Researcher: The target is the archaeal signal recognition particle 19 kDa protein: MRITLYSEYFNEKNSRRLGRKINQKAAKNFTNEKLESILRDLKINFSTRKGAYPRTFYNESVIYDIESEIRKSSLIKIIERRLS

The starting antibody Fv is: VH: EVQLQESGPSLVKPSQTLSLTCSVTGDSITSDSWSWIRKFPGNKLEYMGYISSSGNAAYHPSLKSRISITRDTSKNQHYLQLSSVTTEDTATYYCANLSDDYWGEGTLVTVSA VL: DIVLTQSPATLSVTPGDSVSLSCRASQSIMDILHWYQQKSHESPRLLIKYASTLESGIPSRFSGSGSGTDFTLSINSVETEDFGMYFCQQFFGFPRTFGGGTKLEIK

The predicted pose of the binder on its target:
């Protein structure tokens, strides 16, 4: 299935209302390089593009276009755990 | 209705390359990912790897030096190659789409002198 | 590789009995575990997704539970069509791995 992840999901400075989807402790460890490493370790294909997240579109963000057999909610939880 | 069918030789000699074809009907192989799984004598299942909708493959680490999964989108087929086979590679080989639970019927490949 | 250990290896029952099959993971895999059935001379068939979600078309006598490392497949009132092999599969990590299977057979 095709999944879209926004770097804002993992940004420690965003509230959950502004789109953060992982706990703040895990978000403190986030970098784009770490996310990409996690996806590569899982053998998940992805590509990146520059864009704006809908709720904070004036901030620069990385958009991850992902092909995953794991549903989006579960994949985000895996990423949170690996960042912790 | 999506259907998968494995085909290829049922007998392969040691040291040769095992080559199998998965023919897919009812869906395009570029719309999803497709996997190879094998079942050994004694009912043990092993996931071998997959090919993505974009044509990128990933392999079980224990097979990485001997395995290749490729495709021909014009024929709507994907392929398994396993080189340098031994009798331990004797198994029933399945192609599958694990996301939607489509499996081929499986094909028994025996590796014997 | 994440190892899945299934027990018992064989379970002999009479139709109408209720049974539970165990799958234990070598590390936490959250709920990212499927259960498959494979009857003789057939391909595997998905029963349960994400530890507890019944696949469309699967009888309601099948259910799954567990999270983390310990998972259970339950069959209420086994029917004659239920005999065969049962496998758990994880896809929390790559590669996907299967358990060794439980054979459900008639007593």
């Amino acid at each position: 299935m095709r999944i879209t992840l926004y770097s804002e999901y993992f940004n420690e400075k965003n509230s959950r209302r502004l789109g953060r989807k992982i706990n703040q402790k895990a978000a403190k460890n986030f970098t784009n390089e770490k996310l990409e490493s996690i996806l590569r370790d899982l053998k998940i294909n992805f590509s990146t593009r520059k864009g704006a997240y809908p709720r904070t579109f004036y901030n620069e963000s990385v958009i991850y276009d992902i092909e995953s057999e794991i549903r989006k909610s579960s994949l985000i939880k895996i990423i949170e755990r690996r960042l912790s | 209705e999506v259907q998968l069918q494995e085909s290829g030789p049922s007998l392969v000699k040691p040291s040769q390359t095992l080559s199998l074809t998965c023919s897919v009907t009812g869906d395009s192989i570029t719309s999803d990912s497709w996997s190879w799984i094998r079942k050994f004598p004694g009912n043990k299942l092993e996931y071998m790897g997959y090919i993505s909708s974009s044509g990128n493959a990933a392999y079980h680490p224990s097979l990485k030096s001997r395995i290749s999964i490729t495709r021909d989108t014009s024929k709507n087929q994907h392929y398994l190659q396993l080189s340098s086979v031994t009798t331990e590679d004797t198994a029933t080989y399945y192609c599958a789409n694990l996301s939607d639970d489509y499996w081929g019927e499986g094909t028994l490949v025996t590796v014997s002198a | 590789d994440i190892v899945l250990t299934q027990s018992p290896a064989t379970l002999s029952v009479t139709p109408g009995d209720s049974v539970s099959l165990s799958c234990r993971a070598s590390q936490s895999i959250m709920d990212i575990l499927h259960w498959y059935q494979q009857k003789s001379h057939e391909s595997p068939r998905l029963l349960i997704k994400y530890a507890s979600t019944l696949e469309s078309g699967i009888p309601s006598r099948f259910s799954g539970s567990g999270s983390g490392t310990d998972f259970t497949l339950s069959i209420n009132s086994v029917e004659t069509e239920d005999f065969g092999m049962y496998f758990c599969q994880q896809f929390f990590g790559f590669p996907r791995t299967f358990g060794g299977g439980t054979k459900l057979e008639i007593k």

How does it sit?

Modeller: Every pose and binding verdict here is predicted, and none is measured. Numbering is sequential along each chain. Light Met30, Ile32 and Phe92 cover a target helix around Ile78, while light Asp31 and Tyr50 hold target Arg71. Heavy Ser33 and light Arg96 meet target Glu69, and heavy Ser53 hydrogen-bonds to target Arg2 and Glu67.

Researcher: What does heavy S54N with light Y50L do?

Modeller: Heavy Ser54 grazes target Glu67; light Tyr50 lies against target Arg71 and hydrogen-bonds to its backbone. The pair is predicted to weaken binding, so the start remains the working design. No reliable pose emerges. Leucine cannot make that hydrogen bond, though either substitution could be responsible.

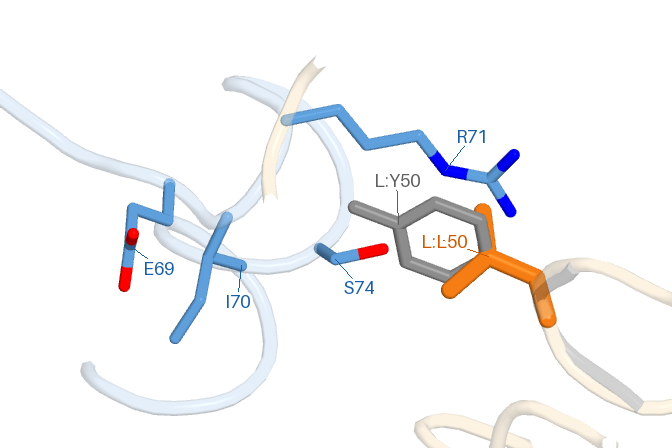
Light Y50L overlaid on the earlier pose by target Arg71, with the old side chain gray, the new orange and target residues blue. Only one of the repeated predictions is pictured each time, with dashes for its possible hydrogen bonds; the description keeps to bonds found in a majority of the models.

Researcher: And light I32M, Y50F and F94P?

Modeller: Light Ile32 contacts target Ser74 and Ile78, Tyr50 holds target Arg71, and Phe94 covers target Leu42 and Lys43. Predicted affinity is far lower, and the pose is uncertain. The missing hydroxyl, more flexible methionine and backbone-constraining proline are all possible causes.

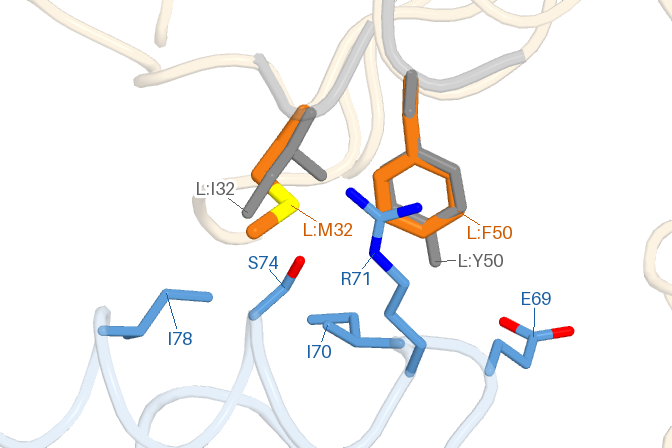
Light Y50F and I32M overlaid on the earlier pose near target Arg71, Ser74 and Ile78.

Researcher: What about heavy S52G with light F91L and R96Y?

Modeller: Heavy Ser52 brushes target Asn45 and Glu67. Light Phe91 rests on target Ile70, and light Arg96 forms a salt bridge with target Glu69. This mutant is predicted to bind more tightly and becomes the working design.

Heavy Gly52 stays marginal. Light Leu91 contacts target Glu69 and Ile70, light Tyr96 lies against Glu69, and light Ile32 gains Ile70. Heavy Ala58 slips from target Lys43, and light Phe94 from Leu42. Closer packing may outweigh the lost salt bridge, but no single substitution can be credited.

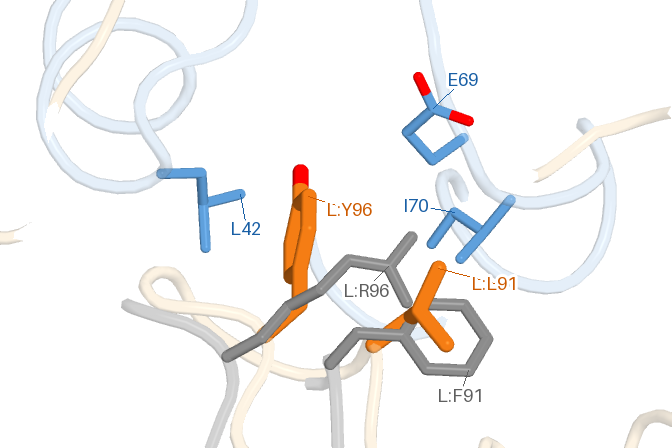
Light F91L and R96Y beside target Leu42, Glu69 and Ile70.

Researcher: How about heavy L98V and S99Q with light Y50E?

Modeller: Both heavy residues skim target Glu69, with Ser99 also near target Met1; light Tyr50 holds target Arg71. The mutant is far inferior by the score and has no dependable pose. Glutamate's charge might suit arginine, but it probably cannot replace the ring's packing. The heavy substitutions may also contribute.

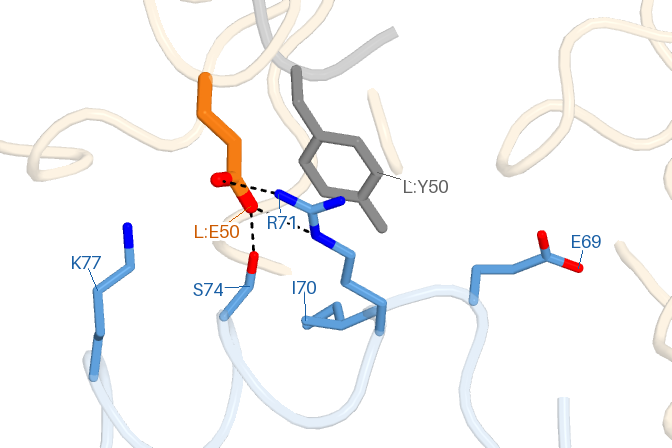
Light Y50E near target Glu69, Arg71 and Lys77.

Researcher: Heavy S33G and S54A with light Y96F?

Modeller: Heavy Ser33 touches target Glu67 and hydrogen-bonds to target Glu69. Heavy Ser54 grazes Glu67, and light Tyr96 rests on Glu69. The combination is predicted to weaken binding greatly, leaving the pose unresolved. It removes three hydroxyls near acidic residues, which may deprive them of polar partners.

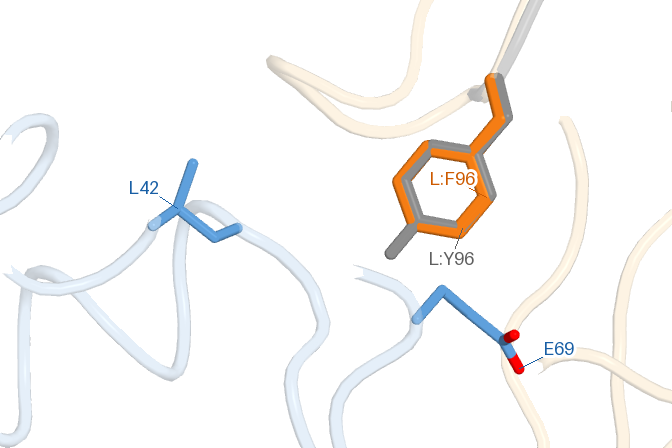
Light Y96F overlaid on the earlier pose beside target Leu42 and Glu69.

Researcher: What happens with heavy A58M plus light D31N and I32G?

Modeller: Heavy Ala58 just reaches target Lys43. Light Asp31 salt-bridges to target Arg71, and light Ile32 nestles against target Ile70, Ser74 and Ile78. Predicted affinity is much lower, with no trustworthy pose. Losing both a charge pair and a hydrophobic side chain could explain it, as could the added bulk of methionine.

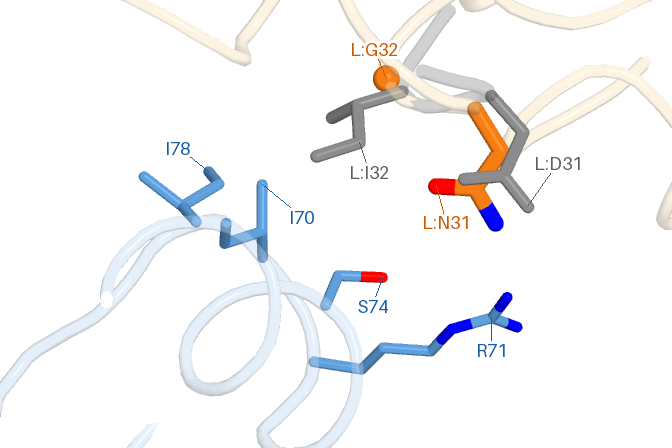
Light D31N and I32G overlaid on the earlier pose near target Ile70, Arg71 and Ile78.

Researcher: And heavy S33A alone?

Modeller: That serine touches target Glu67 and hydrogen-bonds to target Glu69. The mutant is predicted to bind far more weakly. Alanine makes only glancing contact with Glu69. Since just the hydroxyl is removed, its hydrogen bond appears important, which may also bear on the S33G mutant.

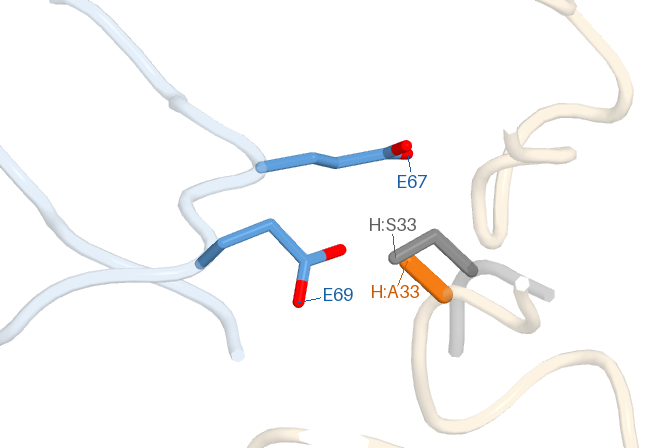
Heavy S33A beside target Glu67 and Glu69.

Researcher: Light Y50I by itself?

Modeller: The tyrosine lies along target Arg71 and bonds to its backbone. By the score, the mutant is far inferior, and no clear pose forms. Isoleucine offers neither a flat ring nor a hydroxyl. Every replacement here lacks at least one of those features, suggesting the site favors both.

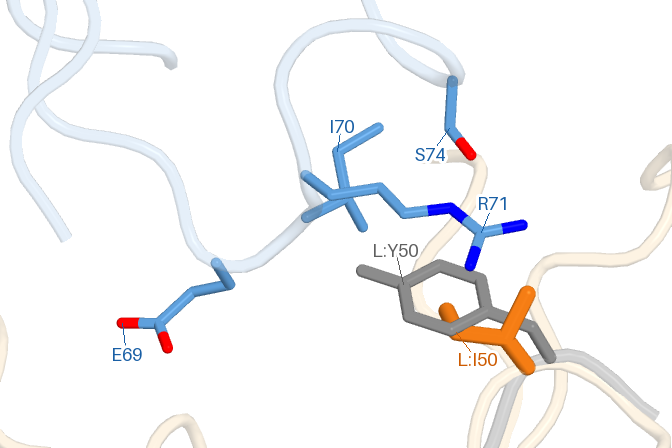
Light Y50I overlaid on the earlier pose near target Ile70, Arg71 and Ser74.

Researcher: What does light F94W do?

Modeller: Light Phe94 now rests on target Lys43. The substitution is predicted to strengthen binding and joins the working design. Tryptophan covers target Leu42 as well, and heavy Ala58 regains its contact with Lys43. The broader ring probably buries more of the leucine and of lysine's hydrocarbon stem.

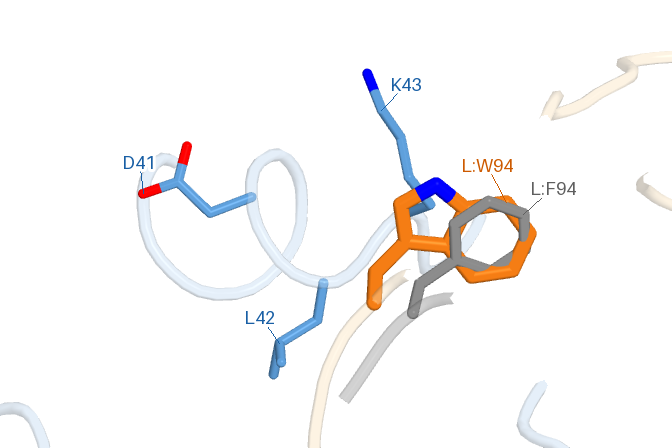
Light F94W beside target Asp41, Leu42 and Lys43.

Researcher: And heavy Y50R with light G93T?

Modeller: Heavy Tyr50 hydrogen-bonds to the backbone of target Lys43, while light Gly93 hardly meets target Leu42. Predicted affinity is higher, and both substitutions are carried forward. Heavy Arg50 preserves the backbone bond, and light Thr93 adds a hydrogen bond to target Arg82. That extra bond is a plausible reason, though neither substitution is assessed alone.

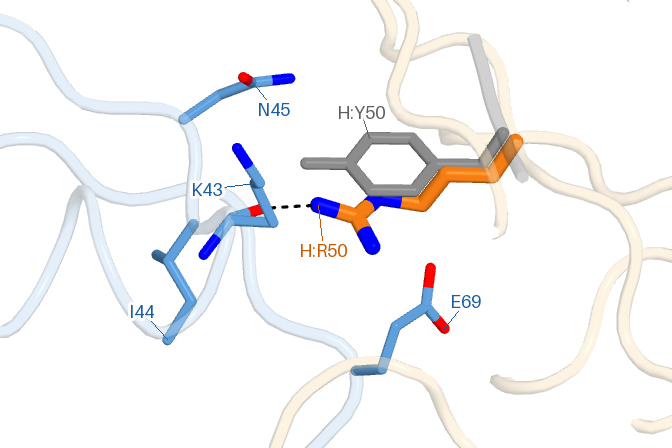
Heavy Y50R near target Lys43, Asn45 and Glu69.

Researcher: What about heavy S33N with light W94Y?

Modeller: Heavy Ser33 bonds to target Glu69, and light Trp94 lies on target Lys43. This mutant is inferior by the score, so the working design stands. Heavy Asn33 keeps the bond and presses against Glu69, while light Tyr94 contacts target Leu42 and Lys43. Heavy Asp32 and Ser54 even gain hydrogen bonds, to the target Met1 backbone and Glu67 respectively. These contacts do not explain the decline.

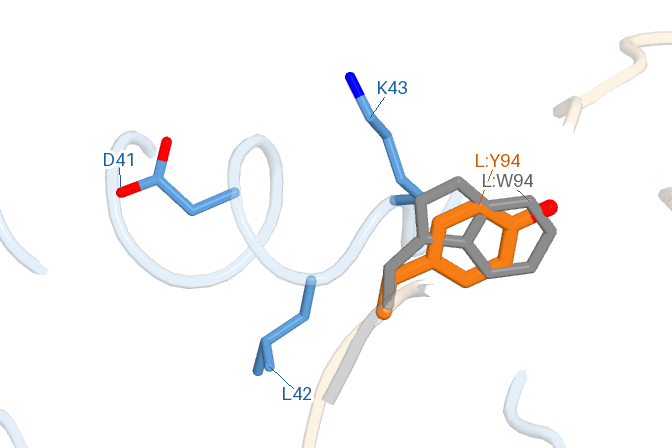
Light W94Y beside target Asp41, Leu42 and Lys43.

Researcher: Heavy A58V?

Modeller: The alanine sits against target Lys43. Predicted affinity is about the same, and the alanine stays. Valine makes the same contact, so a little extra bulk seems tolerated without adding anything useful.

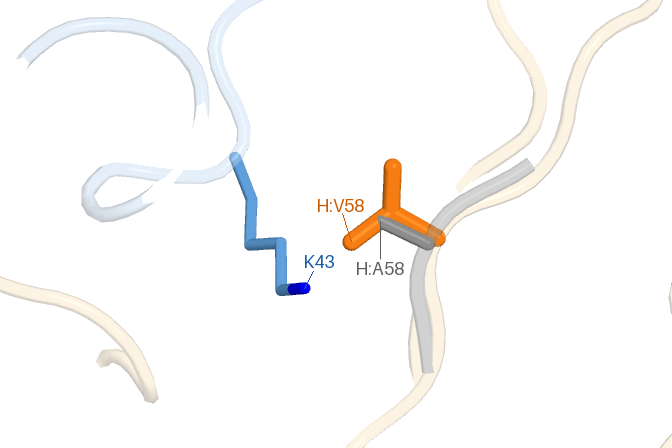
Heavy A58V beside target Lys43.

Researcher: What of heavy D100K?

Modeller: Heavy Asp100 has no lasting contact with the target. Binding is predicted to be essentially unchanged, and the substitution is not kept. Lysine finds no steady partner either, which probably explains why reversing the charge matters so little.

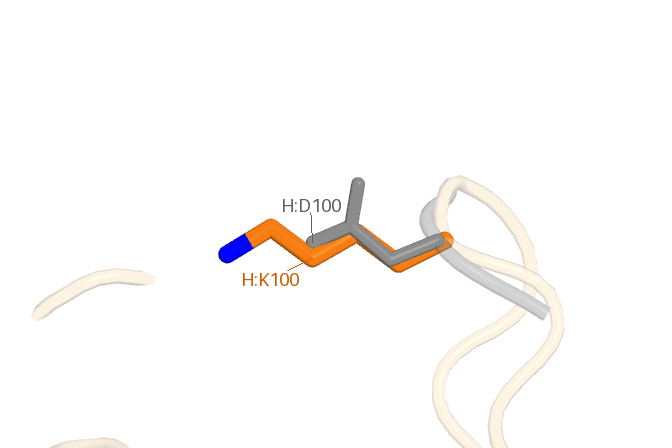
Heavy D100K, with no target residue close enough to draw.

Researcher: And light F92E, W94Q and Y96N?

Modeller: Light Phe92 covers target Ile78 and Arg81, Trp94 covers target Lys43, and Tyr96 covers target Glu69. The mutant is predicted to bind much more weakly, without a credible pose. Trading three rings for smaller polar groups likely strips much of this loop's packing surface, though their individual shares are unknown.

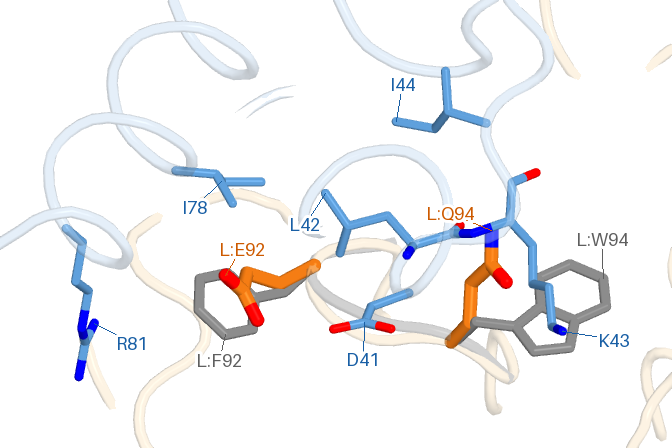
Light F92E and W94Q overlaid on the earlier pose near target Lys43, Ile78 and Arg81.

Researcher: How does light L91G fare?

Modeller: The leucine fits against target Glu69 and Ile70. Predicted affinity is far lower, and no firm pose is found. Glycine probably leaves a gap that leucine or phenylalanine would fill, and may loosen the loop.

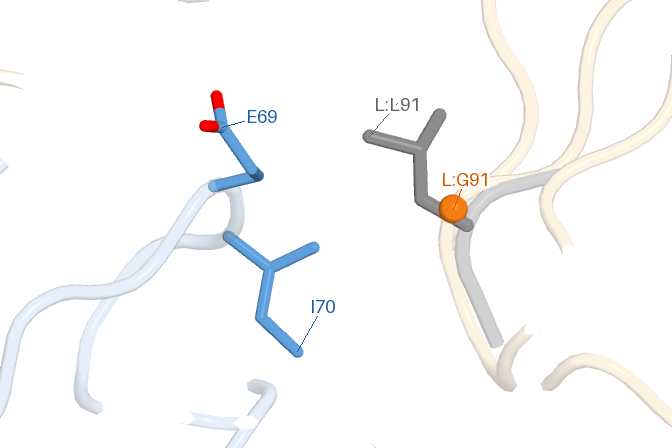
Light L91G overlaid on the earlier pose beside target Glu69 and Ile70.

Researcher: Which design comes out best overall?

Modeller: The one with heavy Y50R and S52G and light F91L, G93T, F94W and R96Y. Its interface is confidently modelled, and its predicted affinity is far higher than the start's. Its sequence is: VH: EVQLQESGPSLVKPSQTLSLTCSVTGDSITSDSWSWIRKFPGNKLEYMGRIGSSGNAAYHPSLKSRISITRDTSKNQHYLQLSSVTTEDTATYYCANLSDDYWGEGTLVTVSA VL: DIVLTQSPATLSVTPGDSVSLSCRASQSIMDILHWYQQKSHESPRLLIKYASTLESGIPSRFSGSGSGTDFTLSINSVETEDFGMYFCQQLFTWPYTFGGGTKLEIK

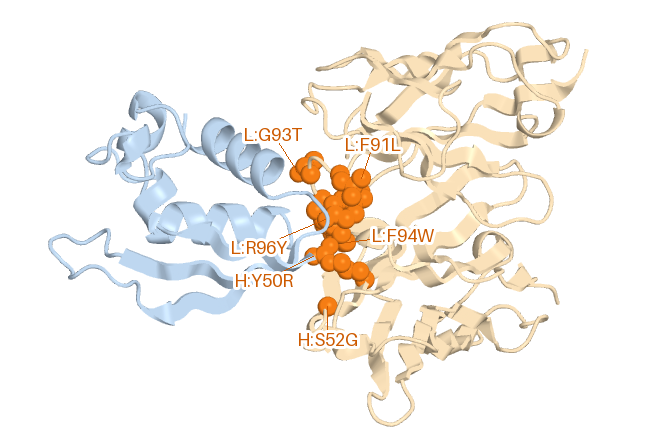
The final complex, with the target pale blue, the binder pale orange and side chains that differ from the start as orange spheres.

Researcher: So what does this target want from a binder?

Modeller: The predictions favor hydrophobic cover over target Ile70 and Ile78, supplied by light Met30, Ile32, Leu91 and Phe92, and a broad ring, light Trp94, over target Lys43. Target Arg71 is best served by light Tyr50, with Asp31 providing a salt bridge. Target Glu69 suits the small hydroxyl of heavy Ser33, with light Tyr96 alongside. Hydrogen bonds from heavy Arg50 to the target Lys43 backbone, heavy Ser53 to target Glu67 and light Thr93 to target Arg82 complete the favored arrangement, although their separate worth is untested.

The predictions argue against replacing light Tyr50, removing the heavy Ser33 hydroxyl, emptying light position 91 or making the aromatic residues at light 92, 94 and 96 small and polar together. Valine at heavy 58 or lysine at heavy 100 makes little predicted difference.